# Redesigning a minibinder against an OsmC family peroxiredoxin

The target is a bacterial peroxiredoxin of the OsmC family. Its site comprises a loop bearing leucine and arginine, a helical stretch with tryptophan and nearby charged residues, and two strands joined by a loop.

Target sequence: MALAERRAEVVWEGGLARGTGRLTGGSGALGELPVSWPARTERPDGKTSPEELIAAAHAGCYAMALSHVLEGRETPPERLEVSAVCALDEIPDGVKISRVDLSVRGRVPGITAEDFRSAAEEAEQGCPVSNALRGNVDIRLEASLES

The binder is a helical protein of 94 residues that meets this site mainly through helix 2.

Starting design: GRPFSAAEAAAFRRRHVYQRALMWSRQQERLRDMPGFTDEIFNRAFDRLEDELFRTGRAGELERLWRTLDEERLAAFEREMAPRMLELMRELNQ

Predicted starting complex, target first:
Amino acid sequence: MALAERRAEVVWEGGLARGTGRLTGGSGALGELPVSWPARTERPDGKTSPEELIAAAHAGCYAMALSHVLEGRETPPERLEVSAVCALDEIPDGVKISRVDLSVRGRVPGITAEDFRSAAEEAEQGCPVSNALRGNVDIRLEASLES
Amino acid sequence: GRPFSAAEAAAFRRRHVYQRALMWSRQQERLRDMPGFTDEIFNRAFDRLEDELFRTGRAGELERLWRTLDEERLAAFEREMAPRMLELMRELNQ
């Protein structure tokens, strides 16, 4: 039984290389986002992509996971800046999403750098998006505490 | 290498959808800022380029490069194709 479900839709016109798409989400928060094949592989040109959306989802999920871990350690964060890079790789006769590089910079009063890195690692293990990708996508994490 | 028949060309197109789209995208990115570029002209030139690859026997070479992901040779192949694309685009603009 699912705790929650969220919906997205794409209207796509044309073939892979030359076609275009428009993406919407059920909440309305995404508005209408353009997608295209060249925006995935070349210059984004103001369009989004599955890779950008996965990166966004992972960064958001990770920020929540780390905030939770830090609260549990009685060192809640003042600020977390999370970024994610989702890589699309060419493989024989196809393409694969192969890697997400997560990076976090934290302002967390009362924590040592060692304990911040420990919390960051724990958050990655508990992050639902990480767990959805693990085993298929290489997840890498860099964590730094703001001095 | 040897020319592809119509049936072989059709099979090639079905088999290599992603790699063909990647080549299309890399060429488009390379050429999109050139004078006279339109999507219509570029797409027509790309179709002619593919037909040439089938006719001249170069499609087999490309297939091997994709299968092995020989990055250096693939880059060289694509560098060779860029001036040919420009020639085709200029012909279509006349």
């Amino acid at each position: 039984m699912a705790l929650a479900e969220r919906r997205a839709e794409v209207v796509w016109e044309g073939g892979l290389a030359r076609g275009t798409g428009r993406l919407t989400g059920g909440s309305g928060a995404l508005g209408e986002l353009p997608v295209s094949w060249p925006a995935r592989t070349e210059r984004p040109d103001g369009k989004t992509s599955p890779e950008e959306l996965i990166a966004a989802a992972h960064a958001g999920c990770y920020a929540m996971a780390l905030s939770h871990v830090l609260e549990g350690r009685e060192t809640p964060p003042e600020r977390l800046e999370v970024s994610a890079v989702c890589a699309l790789d060419e493989i024989p006769d196809g393409v694969k999403i192969s890697r997400v590089d997560l990076s976090v910079r934290g302002r967390v009063p009362g924590i040592t750098a060692e304990d911040f890195r420990s919390a960051a690692e724990e958050a990655e293990q508990g992050c639902p998006v990480s767990n959805a990708l693990r085993g298929n996508v290489d997840i890498r994490l860099e964590a730094s505490l703001e001095s | 290498g040897r020319p592809f028949s119509a049936a072989e060309a059709a099979a090639f197109r079905r088999r290599h959808v992603y790699q063909r789209a990647l080549m299309w995208s890399r060429q488009q990115e390379r050429l999109r800022d050139m004078p006279g570029f339109t999507d219509e002209i570029f797409n027509r030139a790309f179709d002619r380029l593919e037909d040439e690859l089938f006719r001249t026997g170069r499609a087999g070479e490309l297939e091997r490069l994709w299968r092995t992901l020989d990055e250096e040779r693939l880059a060289a192949f694509e560098r060779e194709m860029a001036p040919r694309m420009l020639e085709l685009m200029r012909e279509l603009n006349q």

All structures and binding effects here are computed estimates, which experiments would have to confirm. Each step makes one or two replacements in the baseline, the best design so far.

## R67K

What happens when lysine replaces arginine in binder helix 4? The design ranks about the same, and the baseline stays. Binder R67 only grazes target P92, while K67 grazes target P92 and D93. Keeping the positive charge at this marginal contact seems to change little.

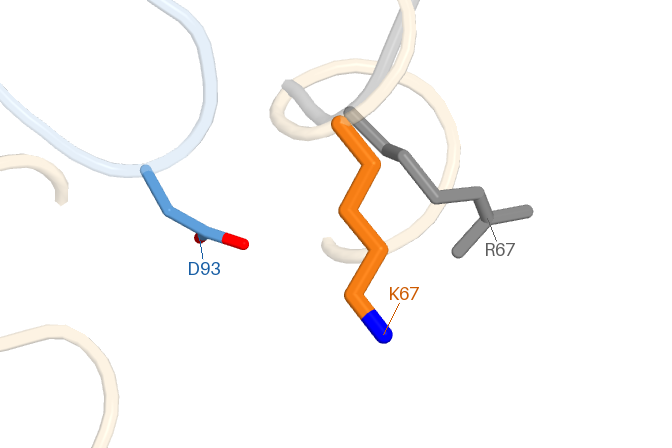
R67K near target D93, with the old side chain gray, the new one orange and the target's residues blue. These views use one predicted model apiece and draw its polar contacts as dashes; the text follows the consensus of the predictions, so the two can differ.

## S25D

How does aspartate fare in place of serine in helix 2? Computed binding goes down sharply. Binder S25 hydrogen-bonds to target W37 and rests against target E42, whereas the variant cannot be placed reliably. A larger, negative side chain probably fits poorly beside that glutamate.

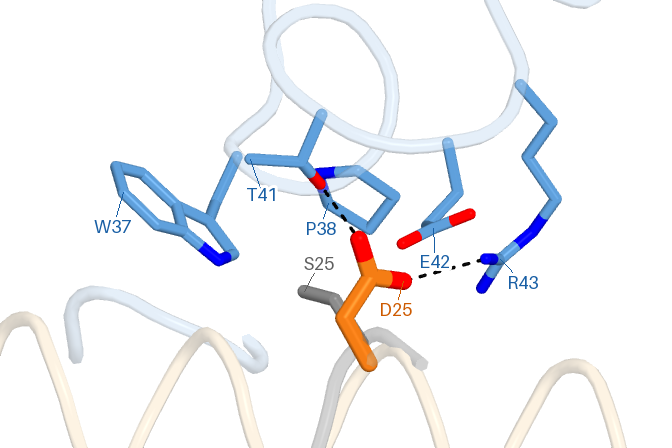
S25D among target W37, P38, T41, E42 and R43.

## Y18V+E71R

What comes of a smaller side chain in helix 2 and a charge reversal in helix 5? The pair ranks better and becomes the baseline. Binder V18 keeps the tyrosine's contacts with target W37, G94 and V95 but gives up target L16. Binder E71 has no steady partner on the target, while R71 hydrogen-bonds to the backbone of target E90. Valine may suit the nonpolar patch, and arginine the acidic strand, but neither can be credited alone.

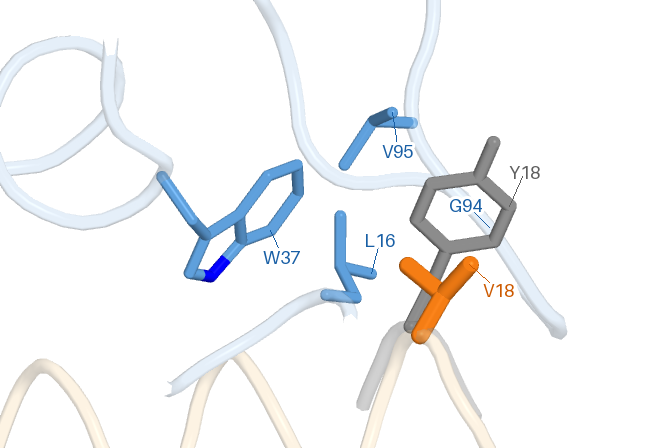
Y18V with target L16, W37, G94 and V95.

## D47Q+L69K

What if helix 3 loses a charge while a binder loop gains one? This is predicted to be very harmful. In the baseline, binder D47 forms a salt bridge with target R18, and binder L69 lies against target E90, I91 and P92. The variant has no dependable binding mode, which could reflect the lost charge pair, the lost hydrophobic packing or both.

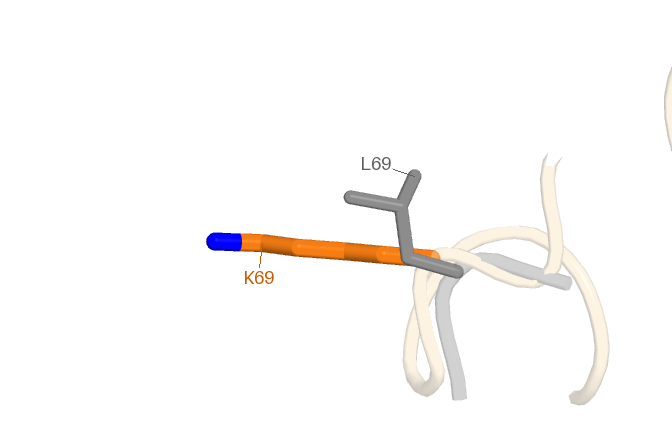
L69K, with the old binder laid onto the new pose and no target residue close enough to draw.

## Q28H

Does histidine in place of glutamine in helix 2 make a difference? Computed binding goes up, and Q28H joins Y18V+E71R in the baseline. Binder Q28 only brushes target P38, but H28 sits against target E42 and hydrogen-bonds to it. The ring plausibly offers that carboxylate a well-placed donor.

Nearby, binder R32 gains a salt bridge with target E42, and binder E29 a backbone hydrogen bond with target R43. These gains apparently outweigh the packing lost by binder V18, A21 and L22 against target W37, A17 and T41, respectively.

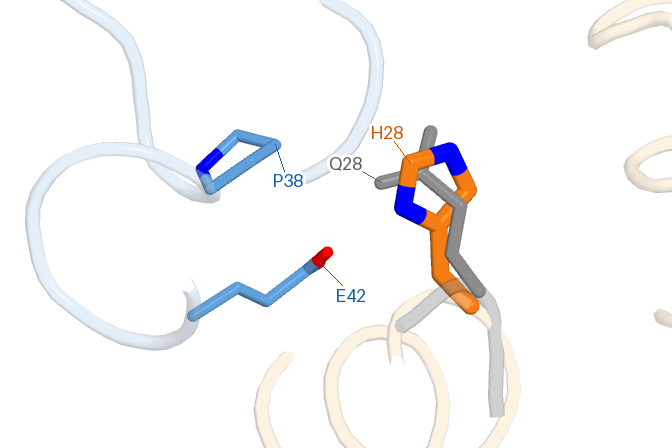
Q28H with target P38 and E42.

## Q19N

What does shortening an amide side chain in helix 2 do? It is predicted to be harmless, but is not carried forward. Binder Q19 skims target P92, D93 and G94, while N19 settles against target D93. Binder E29 loses its backbone hydrogen bond with target R43, perhaps offsetting the closer contact.

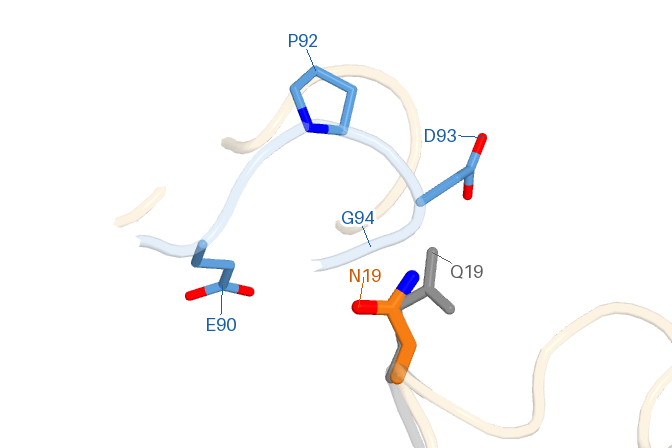
Q19N near target E90, P92, D93 and G94.

## Q19N+R67K

How do these conservative replacements in helices 2 and 4 behave together? Computed binding holds about level, so the baseline stands. Binder N19 again meets target D93, and binder K67, like the arginine, just reaches target P92. The backbone hydrogen bond from binder E29 is again lost, so the pair looks much like Q19N alone.

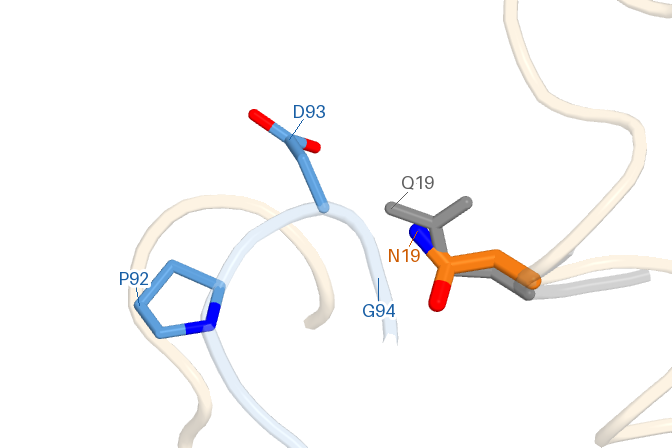
Q19N with target P92, D93 and G94.

## V17P

What follows from putting proline at position 17 in helix 2? The ranking hardly moves, and valine stays. Either residue makes only glancing contact with target L16, though binder E29 loses its backbone hydrogen bond. Proline often disrupts helices, but this peripheral position appears to accommodate it.

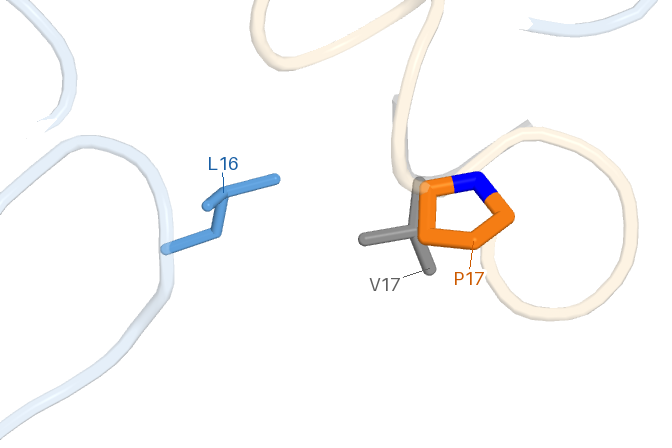
V17P beside target L16.

## V17P+Q19N

And if helix 2 takes both proline and asparagine? The combination is predicted to be harmless, with no change of baseline. Binder position 17 still grazes target L16, and position 19 stays in light contact with target D93 and G94. Binder R71 trades its hydrogen bond to the backbone of target E90 for a salt bridge with that residue, while binder E29 loses its backbone hydrogen bond.

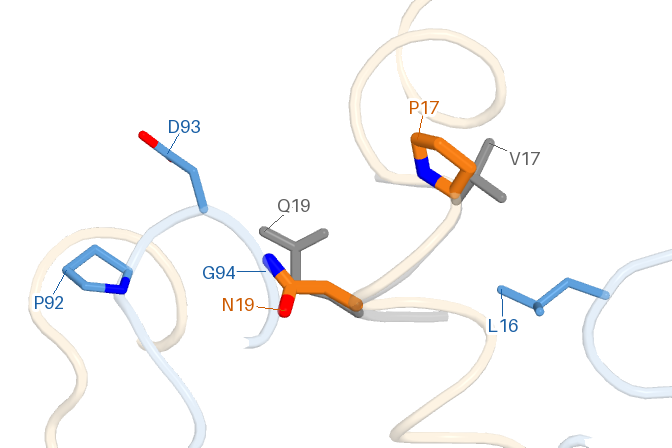
V17P+Q19N with target L16, P92, D93 and G94.

## Q19K+N43D

What is the effect of adding a positive charge to helix 2 and a negative one to helix 3? The design ranks far worse. Binder Q19 is at the fringe of the interface, but binder N43 lies against target R18 and hydrogen-bonds to it. No trustworthy complex emerges for the variant. Aspartate might seem a natural partner for arginine, so the contacts do not explain this result.

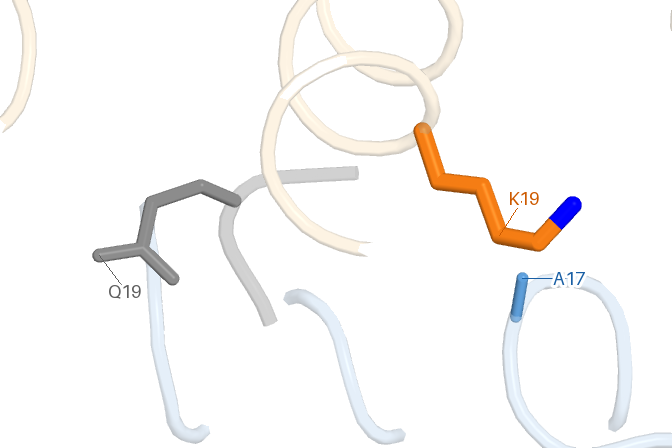
Q19K near target A17, with the old binder laid onto the new pose.

## D33E+F46R

How does a longer acid in a binder loop combine with arginine in helix 3? Computed binding goes far down. Binder D33 forms a salt bridge with target R43, and binder F46 lightly contacts target R18, but the variant's placement is uncertain. The new arginine might repel target R18 or disturb the binder's fold, and glutamate might misalign the bridge.

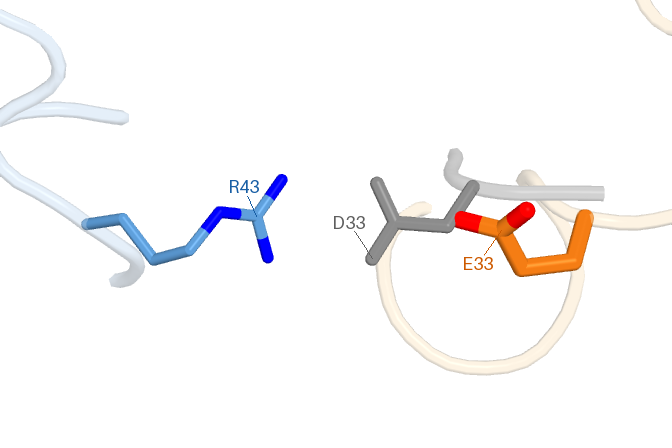
D33E with target R43.

## R32Y

What if an aromatic ring replaces arginine late in helix 2? The replacement is predicted to be very harmful. Binder R32 forms salt bridges with target E42 and D45, despite lying against the like-charged target R43. Tyrosine keeps only the contact with target R43. Binder S25 and H28 also lose hydrogen bonds to target T41 and E42, suggesting that arginine supports a wider polar network.

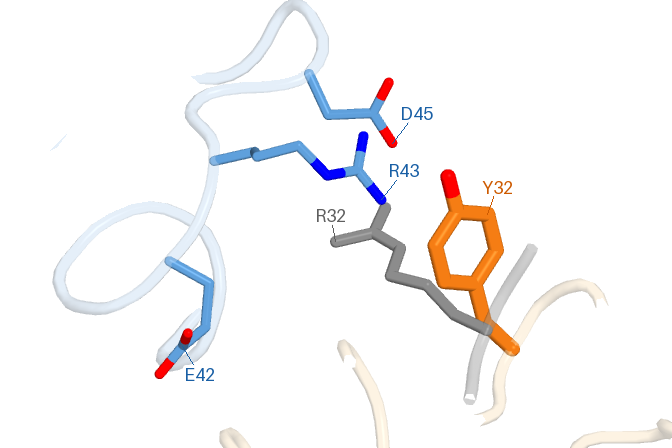
R32Y with target E42, R43 and D45.

## R26L

How does leucine compare with arginine midway along helix 2? It ranks far worse. Binder R26 forms a salt bridge with target E90, which leucine cannot supply, and the variant finds no convincing position on the target. That charge pair likely helps anchor the helix.

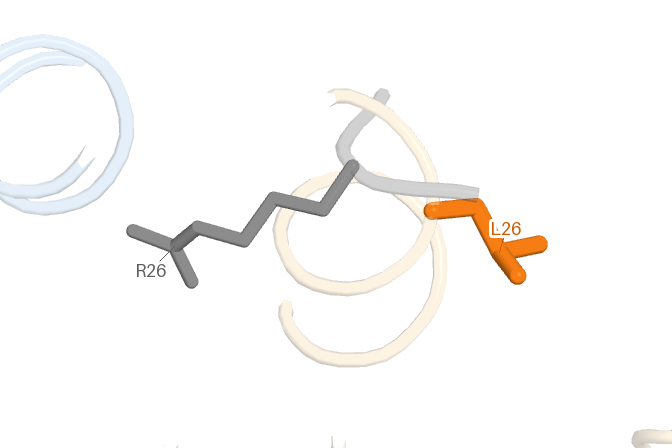
R26L, with the old binder laid onto the new pose and no target residue near enough to show.

## R32P

What does proline do at position 32 of helix 2? Computed binding goes down steeply. The arginine's bridges to target E42 and D45 vanish, and binder P32 makes no lasting target contact. Binder S25 and H28 lose the same hydrogen bonds as with R32Y. Proline may strain the helix, but the missing positive charge could explain both results.

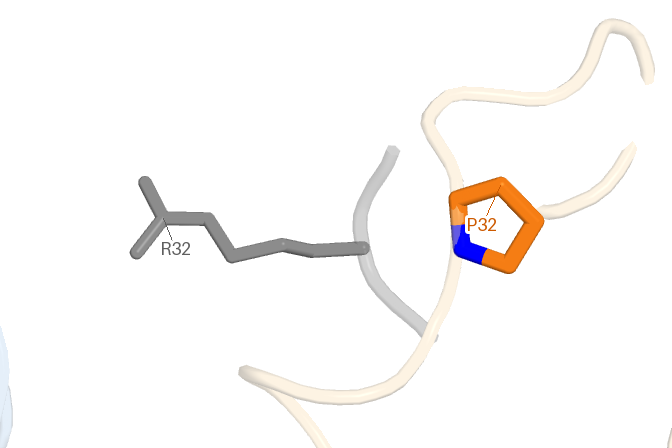
R32P, with the old binder laid onto the new pose and no target residue within drawing range.

## V18T+H28E

What happens when helix 2 gains a hydroxyl and an acid? The pair ranks far worse. Binder T18 keeps the valine's contact with target G94 and swaps target V95 for W37. Binder E28 loses the histidine's hold on target E42 and finds no steady substitute. Repulsion between the glutamates is a plausible cause, though threonine may contribute.

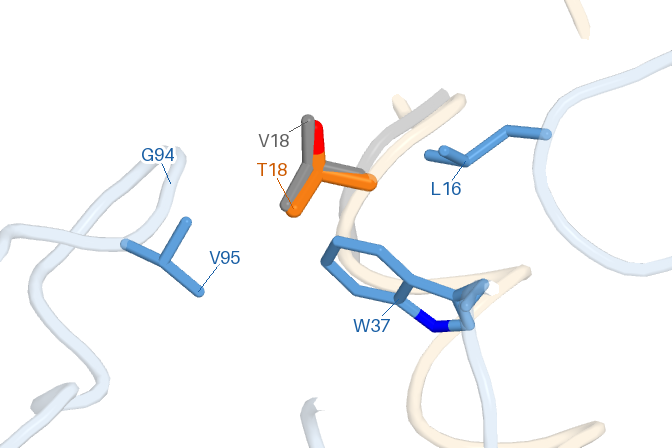
V18T with target L16, W37, G94 and V95.

## L69T

How does threonine fare in the loop between helices 4 and 5? It is predicted to be very harmful. Binder L69 nestles against target E90, I91 and P92, whereas the variant has no reliably modelled interface. Threonine is shorter and more polar, and probably covers this patch poorly.

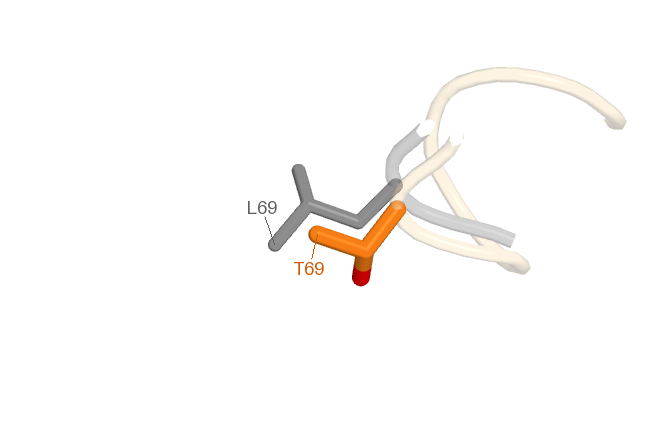
L69T, with the old binder laid onto the new pose and no target residue close enough to draw.

## E29R

What does reversing a charge in helix 2 bring? Computed binding goes down by a wide margin. Binder E29 leans on target E42 and makes a backbone hydrogen bond with target R43. With arginine, the complex cannot be modelled with confidence, perhaps because positive charge crowds around target R43 and binder R32.

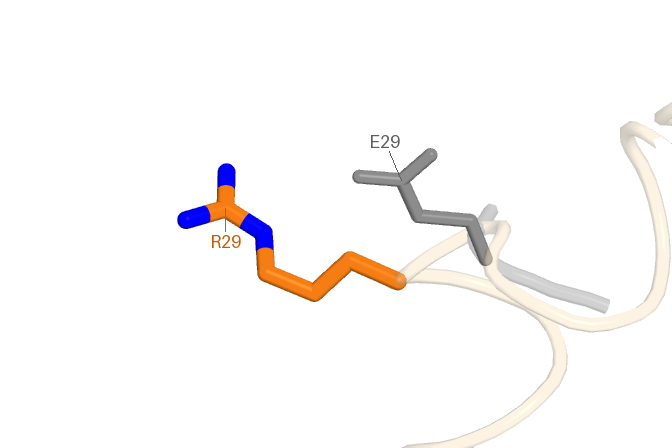
E29R, with the old binder laid onto the new pose and no target residue near enough to show.

## D51A

What if an aspartate in helix 3 is trimmed to alanine? The design ranks worse, and D51 stays. Neither residue contacts the target steadily. Binder E29 loses its backbone hydrogen bond, but that also happens in harmless steps, so the contacts leave this drop unexplained.

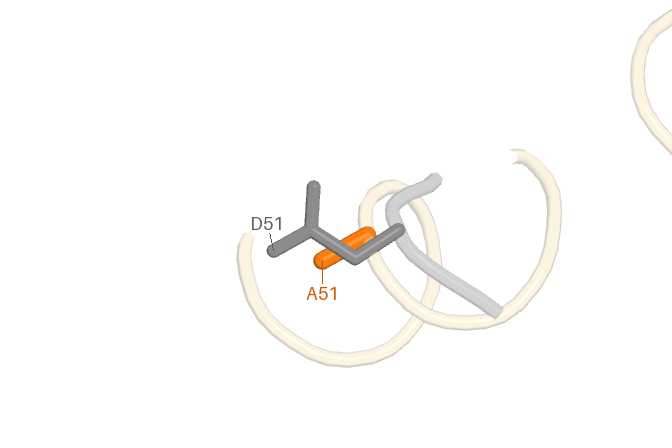
D51A, with no target residue close enough to draw.

## The design with Y18V+Q28H+E71R

The best design carries Y18V+Q28H+E71R. It ranks far better than the start, and its interface is predicted with confidence.

Final design: GRPFSAAEAAAFRRRHVVQRALMWSRQHERLRDMPGFTDEIFNRAFDRLEDELFRTGRAGELERLWRTLDRERLAAFEREMAPRMLELMRELNQ

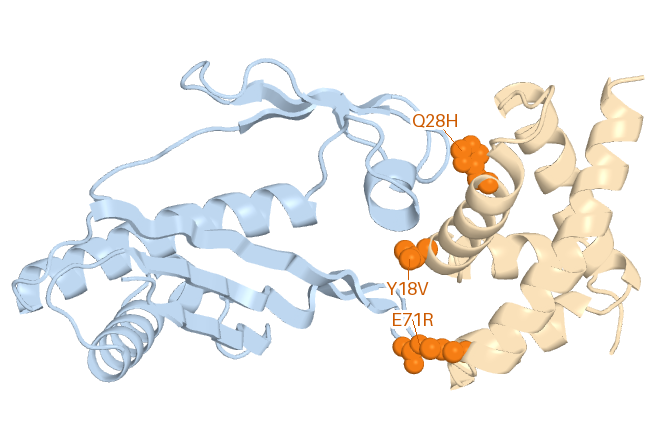
The final complex, with the target pale blue, the binder pale orange and the Y18V+Q28H+E71R side chains as orange spheres.

## What this target wants from a binder

The predictions favor a helix that combines nonpolar packing with well-placed charges. Binder V18, A21, L22 and W24 cover the surface around target L16, W37, P38 and V95, with a small, neutral S25 supplying hydrogen bonds. Binder H28 and a positive R32 engage target E42, with R32 also reaching target D45, while acidic binder E29 and D33 sit by target R43.

On one flank, the favored design meets target E90 with binder R26 and R71, and covers target I91 and P92 with hydrophobic L69. On the other, binder N43 and D47 offer an amide and an acid to target R18.

Binder positions 17, 19 and 67 tolerate V17P, Q19N and R67K without predicted gain. The predictions argue against an acid at binder position 25, losing arginine at 26 or 32, reversing the charge at 29, a polar residue at 69 and alanine at 51. Replacements at binder positions 33, 43, 46 and 47, along with V18T, Q19K and H28E, also call for caution, although their predicted harm is seen only in pairs.